# Editing a nanobody against thioredoxin-dependent peroxiredoxin

The target, thioredoxin-dependent peroxiredoxin: MGKNELNEGDKAPLFKLDSYNTGTIDLTEFRGQKIVLIFSRYFGCPICLLDLSTLMKRKIEIEDKGAKILYITQSGEKVAKEYIQKENIDFPVIPSSKDELYKEYGLGLMTAGAFTKVRSKLKEAMKLGIEHGEFEGWEKQGPGQFVVDEQGRIIHALKGWLDIDSLLTVL

The starting nanobody, numbered sequentially along its chain: QVQLVESGGGLVQPGRSLRLSCAASGYSRKIFLMAWYRQAPGKQRELVASILDPSLTDYADSVKGRFTISRDNGKNTVYLQMNSLKPEDTAVYYCNVNVEDYWGQGTQVTVSS

This is the structural model for those sequences.
Amino acid sequence: MGKNELNEGDKAPLFKLDSYNTGTIDLTEFRGQKIVLIFSRYFGCPICLLDLSTLMKRKIEIEDKGAKILYITQSGEKVAKEYIQKENIDFPVIPSSKDELYKEYGLGLMTAGAFTKVRSKLKEAMKLGIEHGEFEGWEKQGPGQFVVDEQGRIIHALKGWLDIDSLLTVL
Amino acid sequence: QVQLVESGGGLVQPGRSLRLSCAASGYSRKIFLMAWYRQAPGKQRELVASILDPSLTDYADSVKGRFTISRDNGKNTVYLQMNSLKPEDTAVYYCNVNVEDYWGQGTQVTVSS
């Protein structure tokens, strides 16, 4: 089986998964709706928590454009539900068992570009008092973000840390 | 109190190798990123290498291909294998954890010209 390479215009890989907080999420049921997919690493990662803070502050910019946010994590139920409650997360938080959904979206080893930002983002997180929580899943897993259009096709893909401004360019 | 203890430095001829190690103790938080910095006389402390995982490393251009950073995940210890040493590598070498402002005494590396 060849490498799964997603390009803009390709059909988004479909899934039907139970979220930790909003029931079953079936991507086929979002036709007619733009979807922002945020692939984090795990909730204990300080850089993921820094990005989550940015997402929580700016999610209204995404939602006002009519898009729904789906948040994918390697974190297990106990850790994820703790953060969902503490941060008052209202968008679906979806587990990915053993990086399966990550692979389908072409996310694997953290890219060199993403790794070059780790020192600066970690320093920023530490300055804000964000501490490393529990390690979960594959530590080398790179994050990513995607926008899926109303017809179920990828119109934005980024293998890296959260970049809300780039998401907004296609919403 | 966090203590960082660097070791393995010394006086060597150009072209030779040294292996540095650094143990962190008293650090109660989880260590995500480990790094080596160096400071030559009259110069600012500069990044030499950083590591999250053996597959996720970064190096200053001046040391790429000659230096290798590694870590022991169970011992809070970071290593720097320094091959093909040059006089310009002469400096005090310091380790660092999580980009925090904790520094040890460092270990002197002197490469004779």

All structures and binding outcomes here are computed predictions, not experimental measurements.

## Step 1: D to E at position 53, P to F at position 54

With these CDR2 edits, the binder ends up binding better in the prediction. D53 rests against target K140, whereas the longer E53 hydrogen-bonds to target Y42. P54 has no steady contact, but F54 lies against target F135 and E139. Binder residues 53 to 55 also gain backbone hydrogen bonds to E139. Replacing proline frees a backbone NH and supplies an aromatic surface, either of which may help. Both edits carry forward.

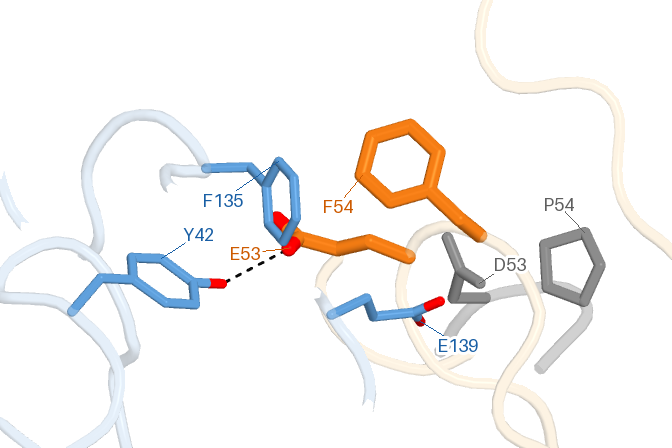
D to E at position 53 and P to F at position 54 near target Y42, F135 and E139, with old side chains gray, new ones orange and target residues blue. Dashes in these pictures mark polar contacts in a single prediction; the text goes by what most predictions agree on, which may be fewer bonds.

## Step 2: F to M at position 32, V to A at position 99

Calculations indicate that this pair is roughly neutral toward complex formation. In CDR1, M32 keeps the phenylalanine's contacts with target P46, I47, L122 and H132, losing C45. In CDR3, A99 still touches target R119 and K123 but no longer reaches L122. Both replacements remain nonpolar, which may explain the tolerance. Neither is adopted.

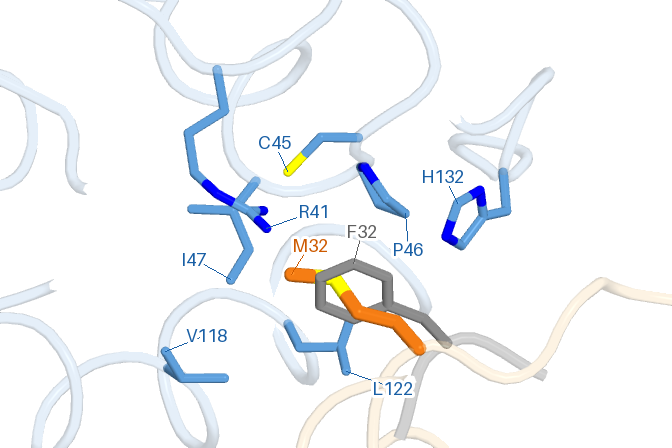
F to M at position 32 beside target P46, I47, L122 and H132.

## Step 3: K to R at position 30, V to G at position 99

Carrying these edits, the binder is expected to attach less firmly than the best design so far. R30 in CDR1 stays against target H132 but trades the lysine's salt bridge with target E134 for a hydrogen bond to the G133 backbone. G99, lacking a side chain, gives up target L122 and K123 and only grazes R119. Either loss could matter, and both edits are dropped.

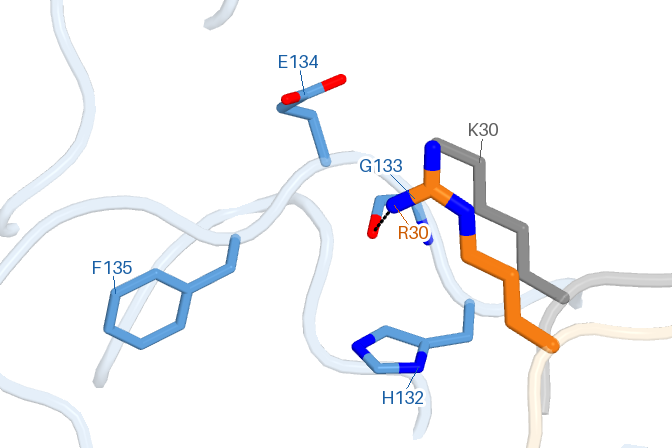
K to R at position 30 near target H132, G133 and E134.

## Step 4: S to R at position 55, L to I at position 56

Incorporating these CDR2 edits is predicted to reduce affinity. R55 replaces the serine's hydrogen bonds to target E139 with a salt bridge. I56 keeps target F115 but exchanges M110 for K140. Binder residues 53 to 56 all lose their backbone hydrogen bonds to E139, suggesting that the new charge pair cannot compensate for a displaced loop. The edits are discarded.

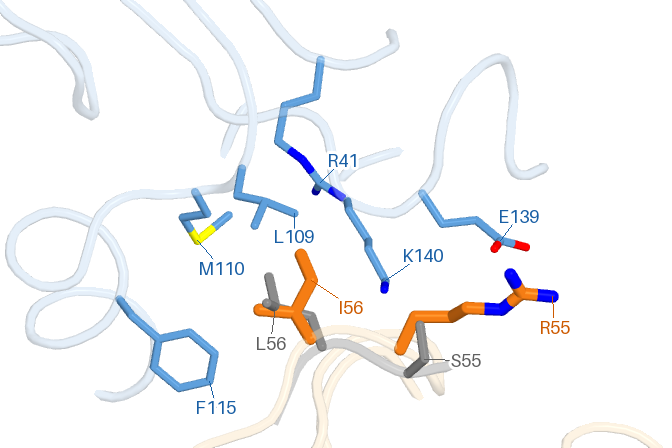
S to R at position 55 and L to I at position 56 near target M110, F115, E139 and K140.

## Step 5: Y to R at position 27, L to I at position 56, D to E at position 58

For predicted binding, this combination is harmful. Y27 in CDR1 only brushes target M126, and R27 has no steady partner. E58 in CDR2 stays on target F115 and adds a salt bridge to R119. I56 again loses target M110, and the loop's backbone bonds to E139 again disappear. Isoleucine branches close to the backbone and may fit this loop poorly. None of the edits is kept.

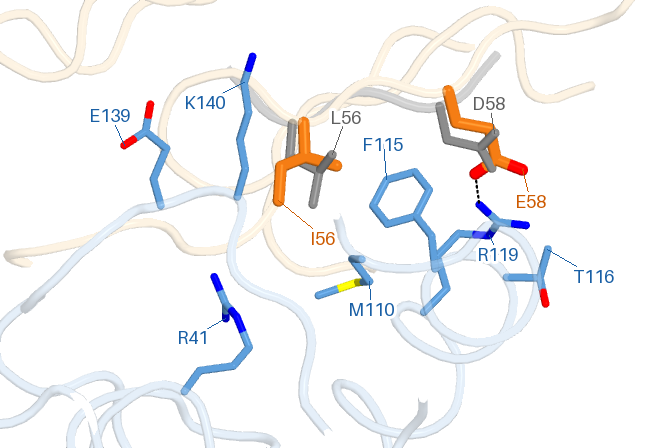
L to I at position 56 and D to E at position 58 near target M110, F115 and R119.

## Step 6: E to G at position 53, S to H at position 55, N to D at position 98

With these three edits, the modelled binder ends up binding better. G53 and H55 give up hydrogen bonds to target Y42 and E139 and make only glancing contacts. D98 in CDR3 keeps target L122 but loses M126. Elsewhere, binder L33 and L52 gain target V118, and binder E100 gains M126. The edited residues' own contacts do not explain the improvement. All three carry forward.

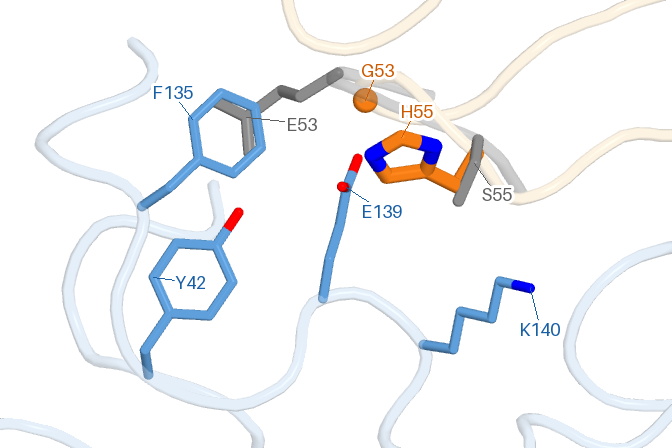
E to G at position 53 and S to H at position 55 near target Y42, F135, E139 and K140.

## Step 7: F to M at position 32, D to N at position 98

Calculations indicate that these edits disfavor complex formation relative to the step 6 design. M32 touches the same target residues as F32, and N98 regains target M126, while binder F54 loses target F135. The contacts offer little explanation, though removing the negative charge at 98 might matter near the target's basic R119 and K123. The pair is set aside.

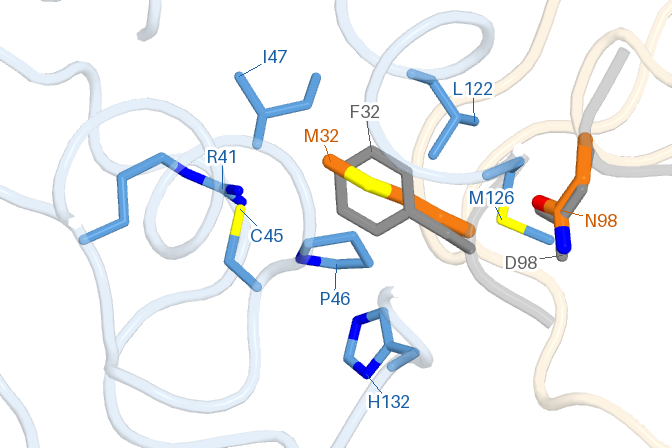
F to M at position 32 and D to N at position 98 near target I47, L122, M126 and H132.

## Step 8: F to M at position 32, G to E at position 53

Carrying this pair, the binder is predicted to attach more firmly. M32 keeps target P46, I47 and L122 but leaves C45 and H132. Where G53 hardly touches the target, E53 hydrogen-bonds to H132 and lies against F135. Binder F54 shifts from target F135 toward M110 and K140. The flexible methionine may leave H132 free for the glutamate, though neither edit is tested alone. Both join the best design so far.

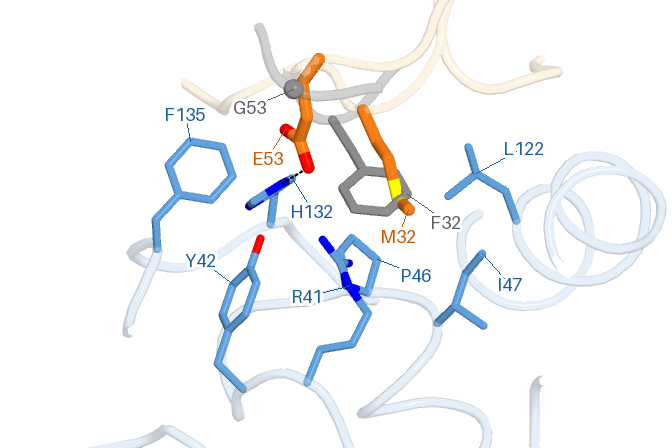
F to M at position 32 and G to E at position 53 near target P46, I47, L122, H132 and F135.

## Step 9: L to Y at position 33, S to W at position 50, V to D at position 99

Incorporating these edits is predicted to reduce affinity sharply. No reliable bound structure emerges, so the new contacts are unknown. Beforehand, L33 in CDR1 and V99 both touch target L122, and S50 in CDR2 just skims target F115 and R119. Two large rings and a charge may be too much for this helical surface. The edits are dropped.

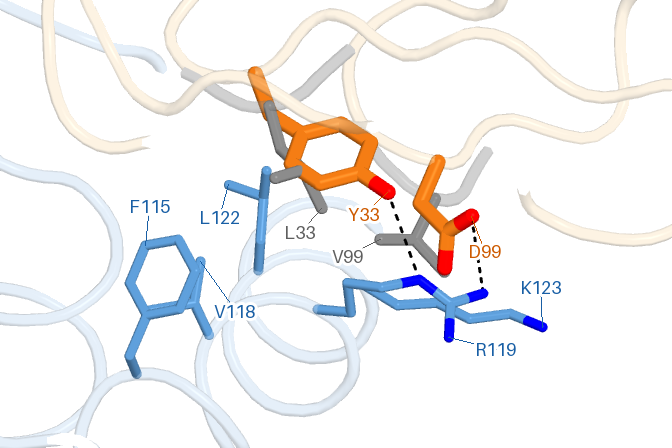
L to Y at position 33 and V to D at position 99 with target F115, R119, L122 and K123.

## Step 10: L to F at position 33, L to Y at position 56, E to N at position 100

For computed binding, this set is very harmful. F33 extends from target L122 to V118 and R119, and Y56 adds a hydrogen bond to the target M110 backbone. However, N100 in CDR3 loses target M126, and binder F54 loses M110 and K140. The larger rings may gain their contacts by displacing neighbors. The step 8 design stands.

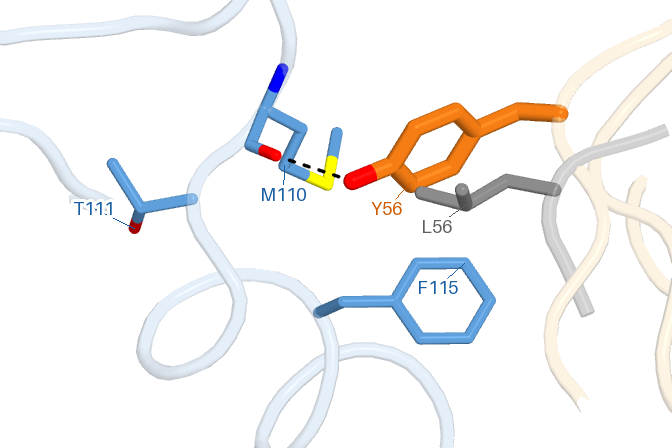
L to Y at position 56 beside target M110, T111 and F115.

## Step 11: R to V at position 29, S to H at position 50

With these edits, the binder ends up binding far worse in the model. V29 in CDR1 loses the arginine's contact with the acidic target E131. H50 presses on target F115, which serine scarcely touches, while binder L52 loses F115. Crowding there, or the missing arginine, could be responsible. Neither edit is kept.

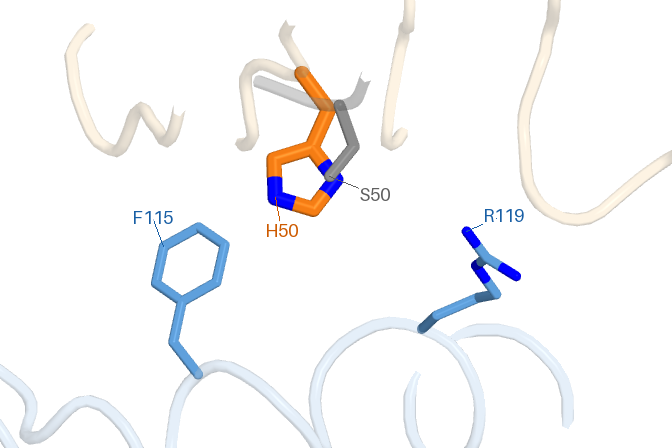
S to H at position 50 near target F115 and R119.

## Step 12: L to E at position 33, L to G at position 56, D to N at position 98

Calculations indicate that these edits strongly disfavor complex formation. E33 forms a salt bridge with target R119 but abandons L122, which N98 also loses. G56 retains almost none of the leucine's contact with target F115. A charge pair is probably poor compensation for uncovering two hydrophobic residues. All three edits are discarded.

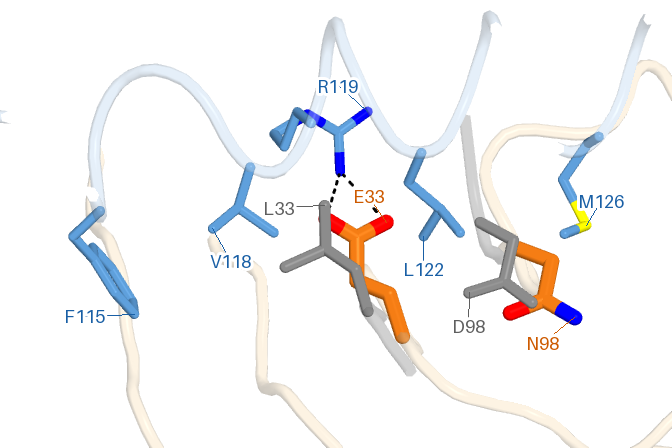
L to E at position 33 and D to N at position 98 near target R119, L122 and M126.

## Step 13: R to Y at position 29, V to Y at position 99

Carrying these tyrosines, the binder is expected to attach far less firmly, and its placement on the target is uncertain. R29 otherwise meets target E131, while V99 nestles among target R119, L122 and K123. A ring may be too bulky for the valine's site, though the lost arginine could also contribute. The pair is not adopted.

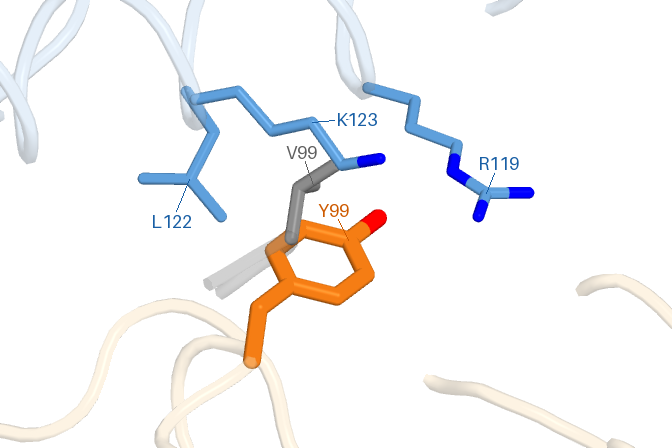
V to Y at position 99 with target R119, L122 and K123.

## Step 14: L to I at position 56, D to E at position 58

Incorporating these edits is predicted to lower affinity greatly. Both residues still touch target F115, and E58 adds a salt bridge to target R119. Yet binder E53 loses its packing against target H132 and pairs with R41, while binder F54 loses target M110. As in step 5, these chemically conservative edits appear to reposition CDR2. Both are dropped.

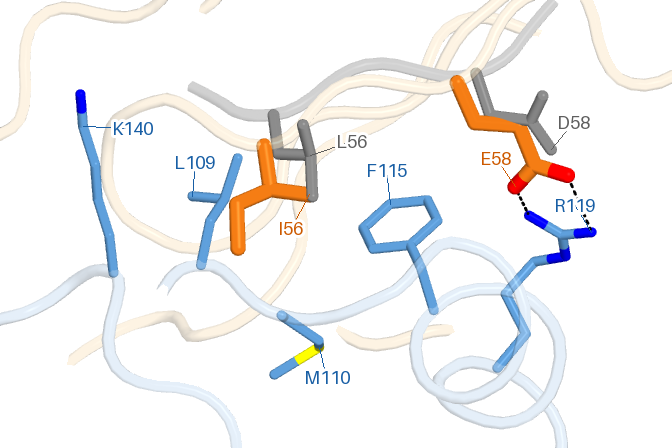
L to I at position 56 and D to E at position 58 near target M110, F115 and R119.

## Step 15: M to F at position 32, D to E at position 58, V to G at position 99

For predicted binding, this trio is very harmful. F32 gains target V118 and H132 but loses P46, and binder E53 leaves target F135. E58 touches target F115 without a salt bridge. G99 gives up target R119 and L122, a plausible cost that echoes step 3. The best design so far is unchanged.

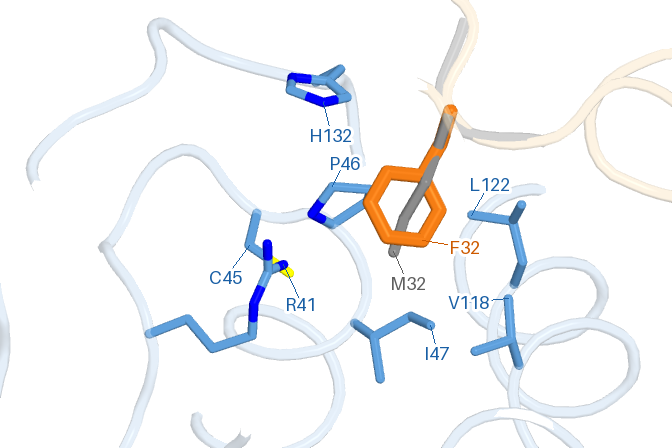
M to F at position 32 among target P46, I47, V118, L122 and H132.

## Step 16: T to I at position 57, V to D at position 99

With this pair, the binder ends up binding far worse in the calculation, with no dependable bound arrangement. T57 in CDR2 has only slight contact with target F115, whereas V99 touches three target residues. Aspartate might seem suited to target R119 and K123, but it would also place a charge beside the hydrophobic L122. Neither edit is retained.

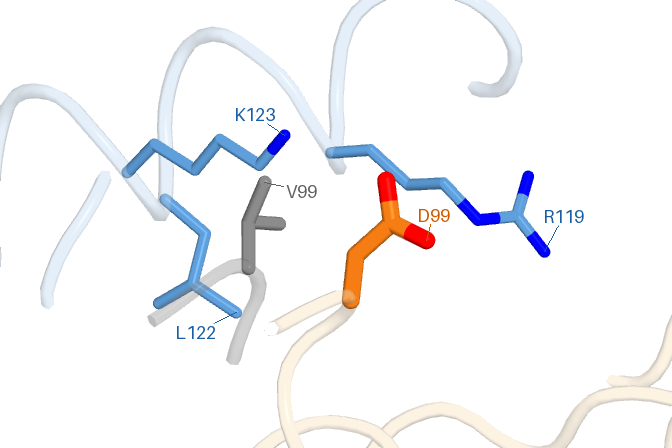
V to D at position 99 with target R119, L122 and K123.

## The best design

The best design overall comes from step 8: QVQLVESGGGLVQPGRSLRLSCAASGYSRKIMLMAWYRQAPGKQRELVASILEFHLTDYADSVKGRFTISRDNGKNTVYLQMNSLKPEDTAVYYCNVDVEDYWGQGTQVTVSS

It differs from the start by M32, E53, F54, H55 and D98. Its predicted binding is far better, and its interface is modelled with confidence.

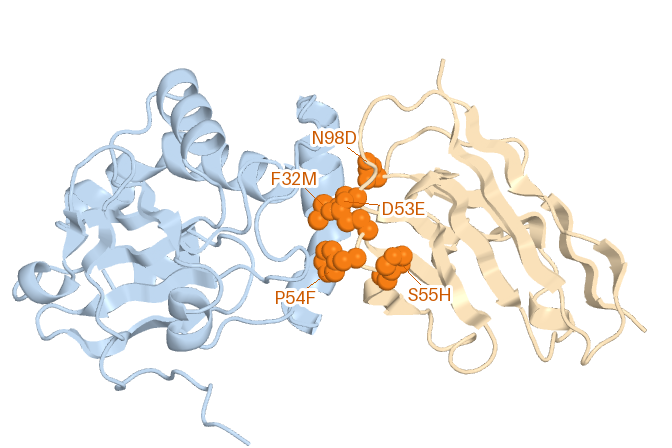
The final complex, with the target pale blue, the binder pale orange and side chains that differ from the start as orange spheres.

## What this target wants from a binder

The predictions favor moderately sized nonpolar side chains against the target's helical surface. Binder L52 and L56 cover target F115, L33 and V99 meet target L122, and M32 spans target P46, I47 and L122. Alanine appears tolerable at 99.

On the target's loops, the predictions favor binder E53 hydrogen-bonded to H132 and an aromatic F54 against M110, E139 and K140. Around the edges, the favored design has basic R29 and K30 near target E131 and H132, D58 by target F115, and acidic D98 and E100 by target M126.

The predictions argue against glycine, aspartate or tyrosine at 99, rings or a charge at 33, larger residues at 50, replacing L56, and lengthening D58. Every step combines edits, so these preferences remain inferences. New salt bridges to target R41, R119 or E139 repeatedly accompany weaker predicted binding, so an added charge pair is best judged alongside the contacts it displaces.